# Mutational analysis of a minibinder against UPF0502 protein ASA_1460

The target is UPF0502 protein ASA_1460 from Aeromonas salmonicida.

Target sequence: MELVLGPLEARVIGALIEKEICTPDQYPLSLNALVNACNQKSNREPVLELSELDIRAVVDELIRKRLVVNTAGFNARVPRYQHRFCNTEFGTLKFSEQELGIVCELLLRGPQTPGELRSRTNRLCSFDDVTQVDAALAALIEQGPYVVKLPREPGKRESRYAHLFSGEVDLQALAEASPASSYASPAADRLSVLEEEVETLKLQLQALEARLAQLEG

Starting binder sequence: SIDPEYLLFEQFDAVIEEYRKNPGASREELYERFMERLRKYLSLDDPEFVRRIRKFFDSLMAELQ

Computed backbone of the complex, before any changes:
């Protein structure tokens, strides 16, 4: 079976991978949570404003492709979605934590340099230095290839890497669509991580308060 | 190529198609048909492997509603 993701399918899969790693207590996702994850203003390029209907259509196609599953099953009242893109019991796409972090970022933001990947994957995996990023990229190229090194742009010190899960890379379209490189803003990345941590902590606090109320009765 | 997950999905879909043409089989009967089809392609002597396949089958049945 050849795997080919449309642009919105890549966004949905990337968001599911991200939330499984970053907020496992909130995973699998409801449809509303998935819409919010796909439309995040942080850690997404481009930033999107997809409707619930848009996301539902993409999810339905991904379920047909066996890349997403509704884990609520036929007896549940509220659908919950998780990916089956990689690291499944019988599937062939097997990624280490570092490889998965890179794949997730490439699905969510498109082509990136090793330096950008290092700075943008901190919420997903650990890299001691950019050399480990280079090694994980090399492994992804060898395994599939699942990633390709793009020709270095004039005036740039590093080449970008792109995923191949949506098929062949259109280098002309990339050149025309690149008004500014996607660059890491350390403060913006840190804020995004903190915002997610705050949201998670709020939910945990609400749960603890409910449990405490029960004990006090 | 030999993708174990693709093979499992393919054989599961075949069993479900048979069921839709002849409704009345129990879940366990569908599982036995599934395993019968898999024996043509896979060695099923390892009990651990068979248990993992059973979990896969049960997961897909739950998805069908």
């Amino acid at each position: 079976m050849e795997l080919v993701l449309g642009p919105l399918e890549a966004r949905v899969i990337g968001a599911l991978i991200e939330k499984e790693i970053c907020t496992p207590d909130q995973y699998p996702l409801s449809l509303n949570a998935l819409v919010n994850a796909c439309n995040q203003k942080s850690n997404r390029e481009p930033v999107l404003e997809l409707s619930e209907l848009d996301i539902r259509a993409v999810v339905d196609e991904l379920i047909r492709k066996r890349l997403v599953v509704n884990t609520a099953g036929f007896n549940a009242r509220v659908p919950r979605y998780q990916h089956r893109f990689c690291n499944t019991e019988f599937g062939t796409l097997k990624f280490s934590e570092q490889e998965l972090g890179i794949v997730c970022e490439l699905l969510l933001r498109g082509p990136q340099t090793p330096g950008e990947l290092r700075s943008r994957t901190n919420r997903l995996c650990s890299f001691d230095d950019v050399t480990q990023v280079d090694a994980a990229l090399a492994a992804l190229i060898e395994q599939g290839p699942y990633v390709v090194k793009l020709p270095r742009e004039p005036g740039k010190r590093e080449s970008r890497y792109a995923h191949l899960f949506s098929g062949e890379v259109d280098l002309q379209a990339l050149a025309e669509a690149s008004p500014a490189s996607s660059y890491a803003s350390p403060a913006a990345d840190r804020l995004s991580v903190l915002e997610e941590e705050v949201e998670t902590l709020k939910l945990q606090l609400q749960a603890l308060e409910a449990r405490l109320a029960q004990l006090e009765g | 190529s030999i993708d174990p997950e693709y093979l499992l999905f393919e054989q599961f879909d075949a069993v479900i198609e048979e069921y839709r043409k002849n409704p009345g089989a129990s879940r366990e009967e569908l599982y036995e048909r599934f395993m019968e089809r898999l024996r043509k392609y896979l060695s099923l002597d390892d009990p651990e492997f068979v248990r993992r396949i059973r979990k896969f089958f049960d997961s897909l049945m739950a998805e069908l509603q």

All structures and binding outcomes here are computational predictions, not measurements.

## 1. Leu60→Tyr, Glu63→Leu

Leu60→Tyr and Glu63→Leu, both in binder helix 3, are together predicted to impair binding. They add an aromatic ring and remove a negative charge. Neither the starting design nor this variant can be placed reliably on the target, so contacts cannot explain the difference. The starting design remains the incumbent, the best design so far.

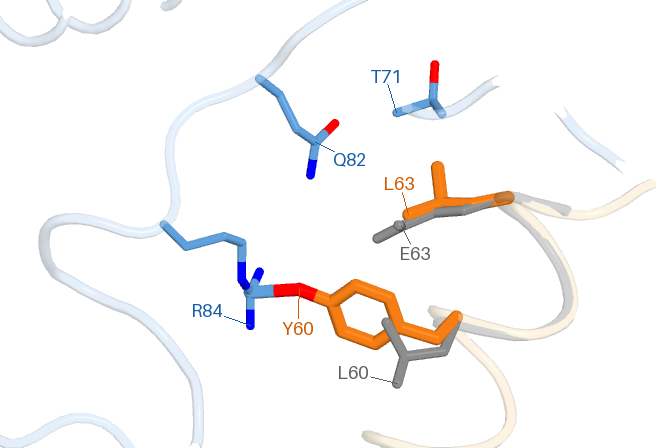
Glu63→Leu and Leu60→Tyr are shown with the old binder overlaid on the new pose, old side chains in gray, new ones in orange and target Thr71, Gln82 and Arg84 in blue. Each close-up shows one of several predicted models, with close polar atoms joined by dashes; some don't hold up in repeat predictions, and the text doesn't count them.

## 2. Pro4→Val, Ala62→Lys

Pro4→Val in helix 1 and Ala62→Lys in helix 3 are predicted to improve binding greatly. The binder now adopts a defined pose, with Val4 against the target's loop residue Phe90 and Lys62 grazing target Gly73. Replacing proline restores a backbone NH and may let the start of helix 1 settle against Phe90, although neither mutation is tested alone. Both are carried forward.

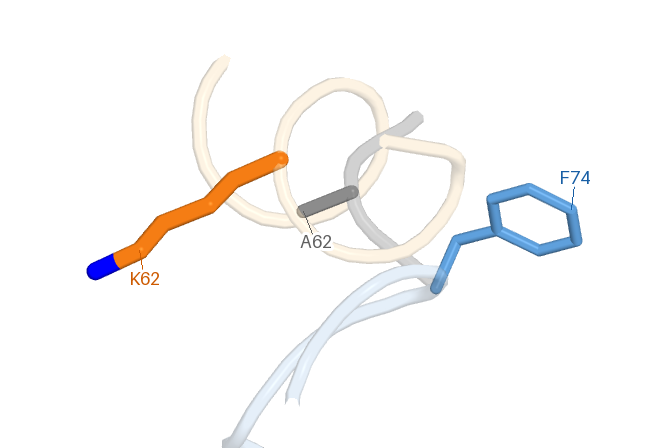
Ala62→Lys is shown with target Phe74.

## 3. Val4→Leu, Leu8→Phe, Lys21→Arg

Three mutations in helix 1, Val4→Leu, Leu8→Phe and Lys21→Arg, are predicted to be advantageous. Binder positions 4 and 8 contact target Phe90 before and after, and their larger hydrophobic side chains plausibly cover its ring more fully. Position 21 makes no persistent contact with either side chain. Elsewhere, binder Glu63 gains a salt bridge to target Arg66, which may also contribute. This variant becomes the incumbent.

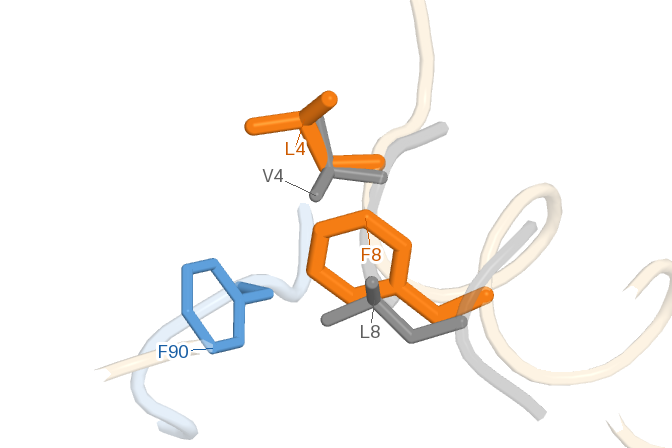
Val4→Leu and Leu8→Phe are shown with target Phe90.

## 4. Leu4→Tyr, Glu63→Asp, Gln65→Ile

Combining Leu4→Tyr, Glu63→Asp and Gln65→Ile is predicted to be strongly damaging. In the incumbent, Leu4 meets target Phe90, the terminal Gln65 rests on target Phe74, and Glu63 lies against target Val69 while forming salt bridges to Arg66 and Arg84. The variant has no reliable pose and is discarded. The shorter aspartate may fail to reach the arginines, or tyrosine may crowd Phe90.

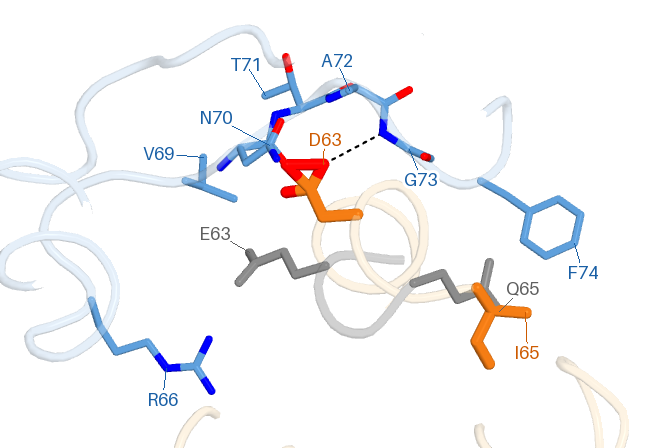
Glu63→Asp and Gln65→Ile appear with target residues including Arg66, Val69 and Phe74.

## 5. Glu32→Arg, Ser59→Glu

Glu32→Arg in helix 2 and Ser59→Glu in helix 3 are predicted to impair binding. Neither position engages the target consistently before or after, so direct contacts do not explain the result. An altered charge distribution is one possible cause. The incumbent is retained.

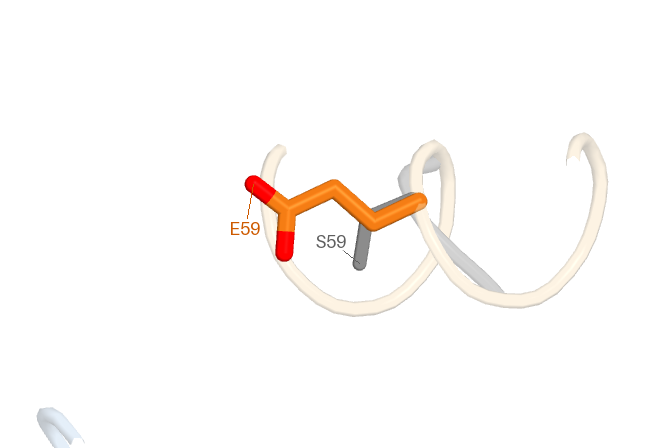
Ser59→Glu is shown with no target residue near enough to draw.

## 6. Tyr6→Lys, Arg27→Gln, Leu42→Ile

Together, Tyr6→Lys, Arg27→Gln and Leu42→Ile are predicted to improve binding. In helix 1, Tyr6 lies against target Met1, whereas Lys6 only brushes target Glu2, whose negative charge may suit it. Binder positions 27, in helix 2, and 42, in a loop, have no lasting contacts.

Binder Gln65 also gains a backbone-to-backbone hydrogen bond with target Phe74, while binder Glu63 loses its salt bridge to target Arg66. The benefit may therefore reflect a small adjustment across the interface. All three mutations enter the incumbent.

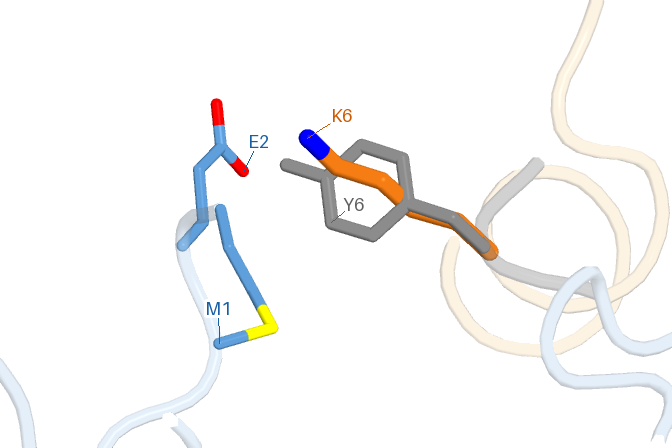
Tyr6→Lys is shown with target Met1 and Glu2.

## 7. Arg52→Val, Gln65→His

Arg52→Val with Gln65→His is predicted to impair binding severely. From helix 3, the incumbent's Arg52 lies against target Glu89 and Phe90 and forms a salt bridge with the glutamate. Its Gln65 makes backbone hydrogen bonds to target Phe74 and Asn75. Valine has neither the charge nor the reach of arginine, which may help explain why the variant lacks a dependable pose. Neither mutation is kept.

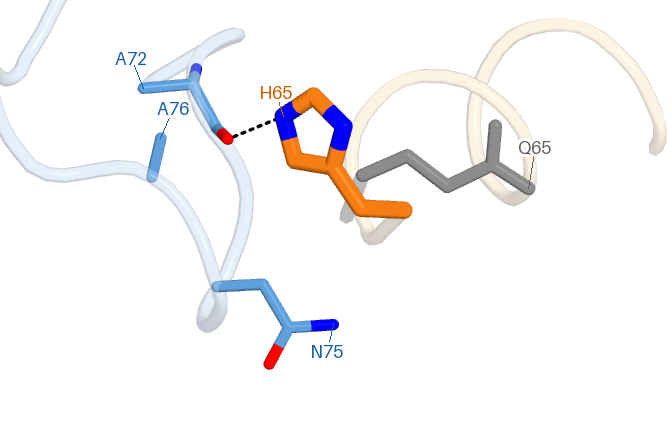
Gln65→His appears with target Ala72, Asn75 and Ala76, the old binder overlaid on the new pose.

## 8. Glu5→Phe, Arg52→Asn, Gln65→Val

The set Glu5→Phe, Arg52→Asn and Gln65→Val is predicted to be highly damaging. In the incumbent's helix 1, Glu5 hydrogen-bonds to target Thr88, pairs its backbone with that of Phe90, and sits against Phe90 and Gly91. Phenylalanine lacks glutamate's polar group, and Asn52 cannot form a salt bridge to target Glu89. Both changes could loosen the hold on this one target loop, but the variant's placement is too uncertain to tell. The incumbent stands.

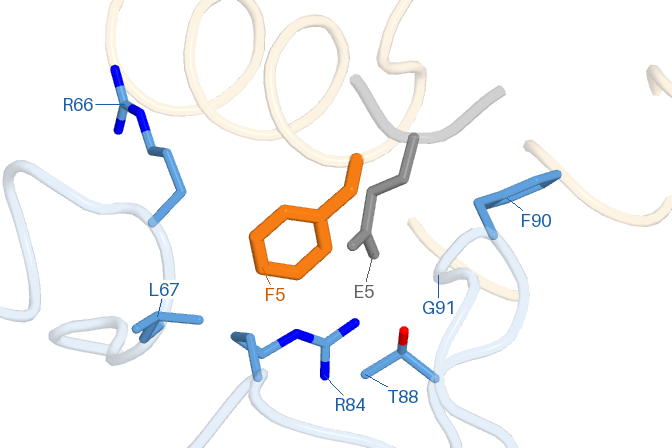
Glu5→Phe is shown with target residues including Thr88, Phe90 and Gly91.

## 9. Glu5→Asn, Phe12→Trp, Arg52→His

Glu5→Asn, Phe12→Trp and Arg52→His are predicted to impair binding greatly. Binder positions 5 and 52 stay polar but become shorter and largely uncharged, so polarity alone may not satisfy the target's Thr88–Gly91 loop. Binder Phe12, in helix 1, only skims target Arg66, and tryptophan adds bulk there. No clear pose emerges to separate these effects, and the variant is dropped.

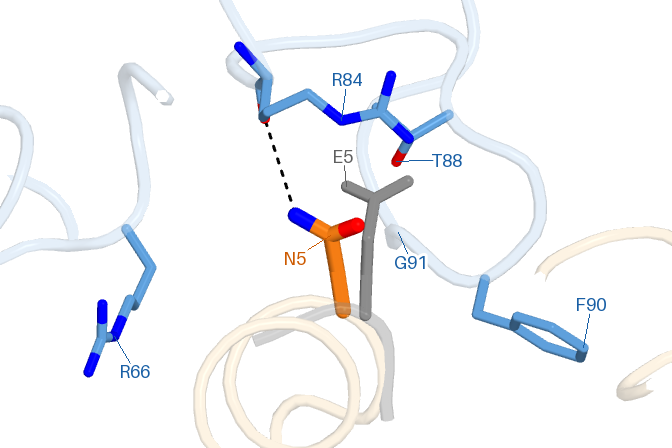
Glu5→Asn appears with target residues including Thr88, Phe90 and Gly91, the old binder superposed on the new pose.

## 10. Glu5→Arg, Lys6→Tyr, Gln65→Leu

Introducing Glu5→Arg, Lys6→Tyr and Gln65→Leu is predicted to be strongly damaging. Binder Arg5 keeps the backbone bond to target Phe90 and the contacts with Phe90 and Gly91, but hydrogen-bonds to the backbone of target Arg66 instead of to Thr88. Binder Tyr6 rests on target Met1 and bonds to its backbone. Binder Leu65 merely grazes target Phe74, without the backbone bonds that Gln65 makes.

Elsewhere, binder Phe9 and Glu63 lose their respective packing and salt bridge with target Arg84, and binder Arg52 no longer lies against target Glu89. These losses appear to outweigh a new hydrogen bond from binder Asp3 to target Thr92 and a new contact from binder Ile53 to target Phe90. The incumbent is unchanged.

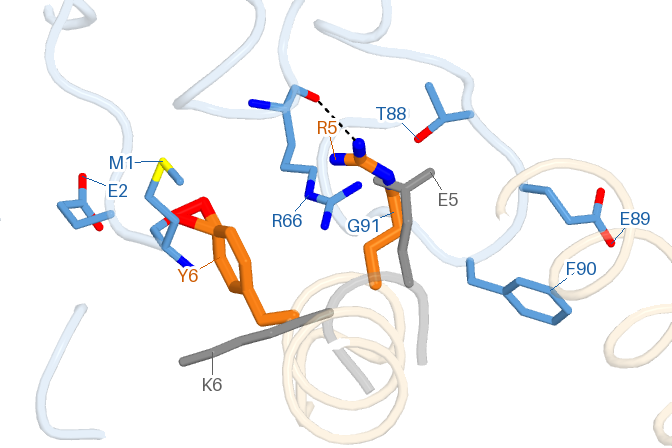
Glu5→Arg and Lys6→Tyr are shown with target residues including Met1, Arg66, Thr88 and Phe90.

## 11. Asp3→Phe, Glu5→Ser, Asp13→Tyr

Asp3→Phe, Glu5→Ser and Asp13→Tyr are predicted to impair binding severely. The incumbent's Asp3, in the N-terminal loop, touches target Thr92, and its Asp13, in helix 1, forms a salt bridge with target Arg66. Tyrosine cannot supply that charge pairing, and Ser5 may be too short to reach target Thr88. The variant cannot be positioned with confidence and is not retained.

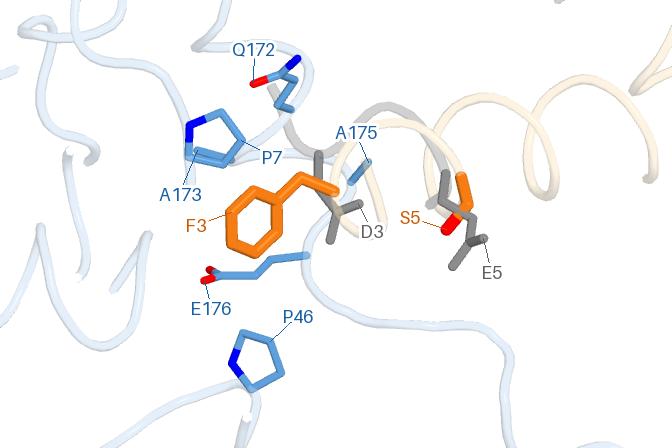
Asp3→Phe and Glu5→Ser appear with target residues including Pro7, Pro46 and Gln172, the old binder overlaid on the new pose.

## 12. Asp3→Trp, Asp13→Ser, Gln65→Lys

Jointly, Asp3→Trp, Asp13→Ser and Gln65→Lys are predicted to be very damaging. A small polar residue at binder position 13 also forfeits the salt bridge to target Arg66. Tryptophan may fit poorly beside target Thr92, and lysine could disturb the backbone pairing with target Phe74 and Asn75. With the pose unresolved, these remain inferences. The incumbent stays.

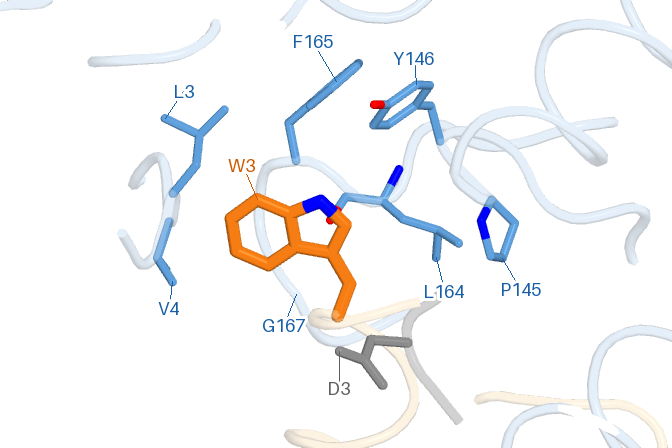
Asp3→Trp appears with target residues including Leu3, Tyr146 and Phe165, the old binder superposed on the new pose.

## 13. Phe9→Trp, Asp13→Trp, Leu64→Phe

Phe9→Trp, Asp13→Trp and Leu64→Phe are predicted to impair binding greatly. The incumbent's Phe9, in helix 1, lies against target Arg66 and Arg84, while its Leu64, in helix 3, lightly touches target Phe74. Two tryptophans a helical turn apart may overcrowd the arginines, and Arg66 loses its acidic partner. The variant finds no convincing pose and is set aside.

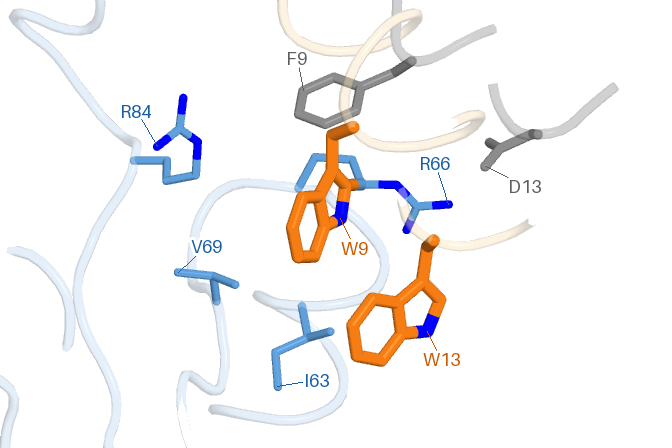
Phe9→Trp and Asp13→Trp are shown with target Ile63, Arg66, Val69 and Arg84.

## 14. Asp3→Glu, Glu5→Pro, Glu36→Arg

The combination of Asp3→Glu, Glu5→Pro and Glu36→Arg is predicted to be severely damaging. Binder position 3 keeps its charge, and Glu36 in helix 2 has no regular target partner. Proline is the likeliest cause, since it removes the carboxylate and backbone NH of a residue that bonds to target Thr88 and Phe90. However, it is not tested alone, and the resulting pose is uncertain. None of the mutations is adopted.

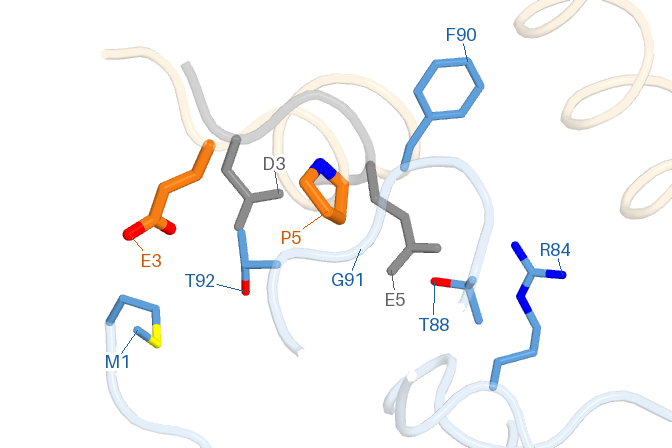
Glu5→Pro and Asp3→Glu are shown with target residues including Thr88, Phe90 and Thr92.

## 15. Arg52→Glu, Asp58→Glu, Glu63→Ala

Three mutations in helix 3, Arg52→Glu, Asp58→Glu and Glu63→Ala, are predicted to impair binding sharply. Reversing the charge at binder position 52 could turn attraction to target Glu89 into repulsion, and Ala63 cannot keep the salt bridge to target Arg84. Binder Asp58 has no stable contact to lose. No trustworthy pose results, and the incumbent is kept.

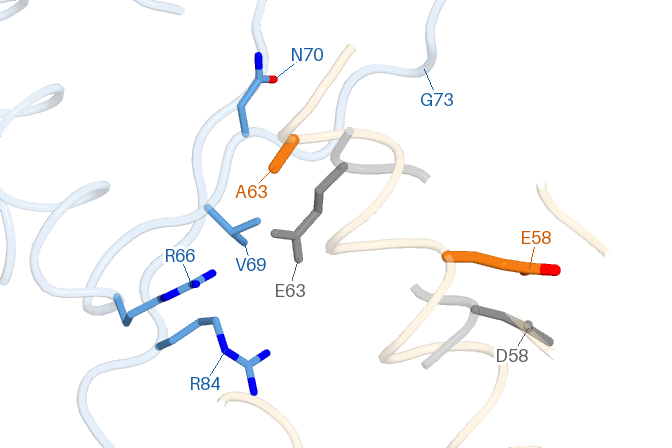
Glu63→Ala and Asp58→Glu appear with target residues including Arg66, Val69 and Arg84.

## 16. Glu5→Asn, Phe8→Tyr, Arg52→Glu

Glu5→Asn, Phe8→Tyr and Arg52→Glu are predicted to be highly damaging. All three binder positions touch target Phe90 in the incumbent. The variant shortens one side chain, adds a hydroxyl to a hydrophobic contact and gives the partner of target Glu89 a like charge. Any of these could underlie its poorly defined pose, and it is rejected.

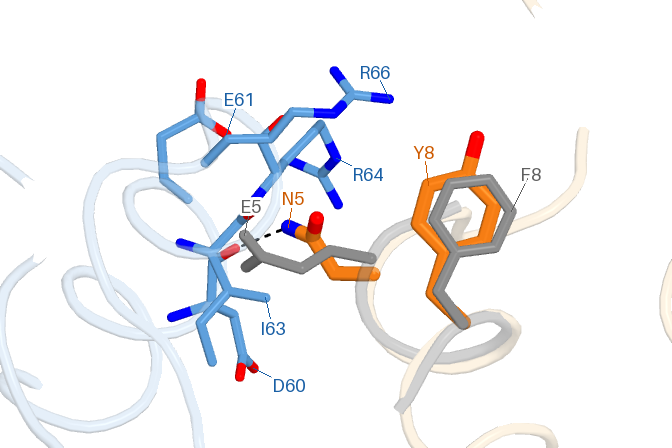
Glu5→Asn and Phe8→Tyr appear with target residues including Asp60, Arg64 and Arg66, the old binder overlaid on the new pose.

## 17. Leu4→Pro, Lys6→Tyr, Glu63→Pro

Together, Leu4→Pro, Lys6→Tyr and Glu63→Pro are predicted to impair binding severely. The pose shifts, and neither proline maintains its predecessor's contacts: target Phe90 for Leu4, and target Val69 and Arg84 for Glu63. Binder Asp3 loses its packing with target Thr92, and binder Glu5 its packing and backbone bond with target Phe90.

New contacts, from binder Tyr6 to target Arg66, binder Phe9 to target Val69, and binder Tyr19 and Gln27 to target Phe74, apparently do not compensate. The prolines may distort the ends of helices 1 and 3. The incumbent is retained.

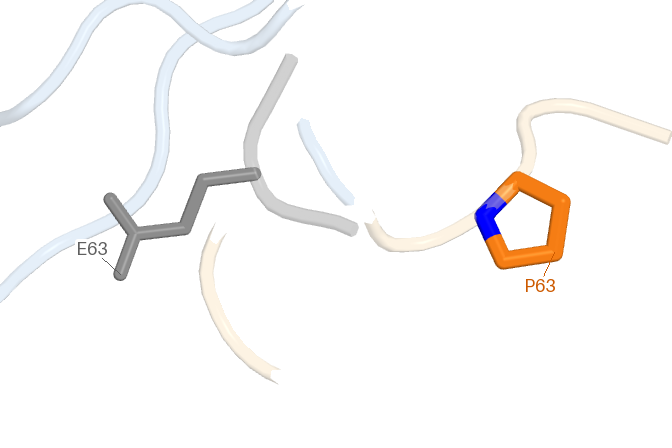
Glu63→Pro is shown with the old binder superposed on the new pose and no target residue within drawing range.

## 18. Phe8→Leu, Tyr31→Trp, Lys62→Ala

Phe8→Leu, Tyr31→Trp and Lys62→Ala are predicted to be damaging. Binder Leu8 still meets target Phe90, but binder Phe49 no longer does, suggesting a looser enclosure of the ring. Ala62 loses the faint contact with target Gly73, and position 31 in helix 2 remains without a consistent partner.

Binder Glu63 switches its salt bridge from target Arg84 to Arg66, while Arg84 pairs with binder Glu5 and loses its contact with binder Phe9. These mutations are not carried forward.

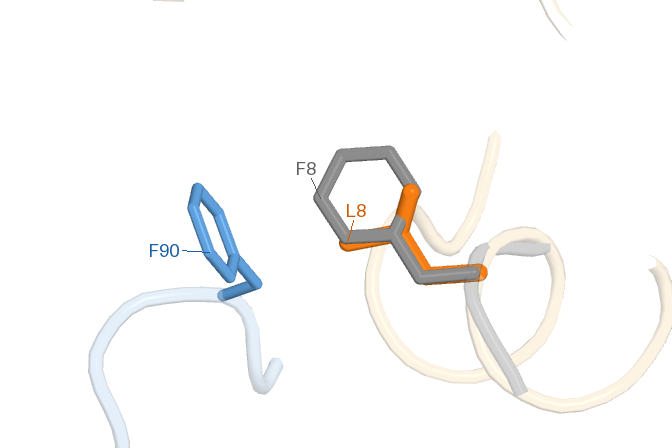
Phe8→Leu is shown with target Phe90.

## Final design and target preferences

Variant 6 is the best design overall and is predicted to bind far better than the start, with moderate confidence in its modelled interface. Its net mutations are Pro4→Leu, Tyr6→Lys, Leu8→Phe, Lys21→Arg, Arg27→Gln, Leu42→Ile and Ala62→Lys.

Final binder sequence: SIDLEKLFFEQFDAVIEEYRRNPGASQEELYERFMERLRKYISLDDPEFVRRIRKFFDSLMKELQ

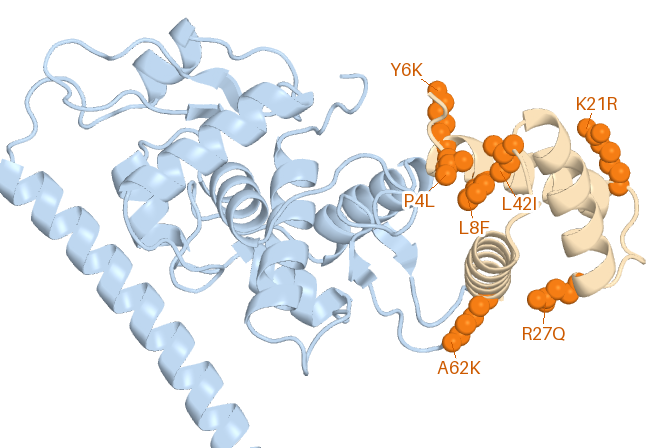
The final complex shows the target in pale blue, the binder in pale orange and side chains that differ from the start as orange spheres.

Because every variant combines mutations, preferences at single positions are inferred. The predictions favor a binder that surrounds target Phe90 with hydrophobic side chains: Leu4 and Phe8 from helix 1, and Phe49 and Phe56 from helix 3. Polar residues secure the same loop, with binder Glu5 bonding to target Thr88 and the Phe90 backbone, binder Asp3 beside target Thr92, and the long, positive binder Arg52 paired with target Glu89.

At target Arg66 and Arg84, the predictions favor the binder's aromatic Phe9 together with acidic Asp13 and Glu63, the latter also touching target Val69. They also favor keeping binder Gln65 at target Phe74 and Asn75, even though its hydrogen bonds use the backbone.

The combinations predicted to weaken binding most suggest avoiding proline at binder positions 4, 5 and 63, loss or reversal of charge at 5, 13, 52 and 63, and bulkier aromatic residues at 3, 9 and 13.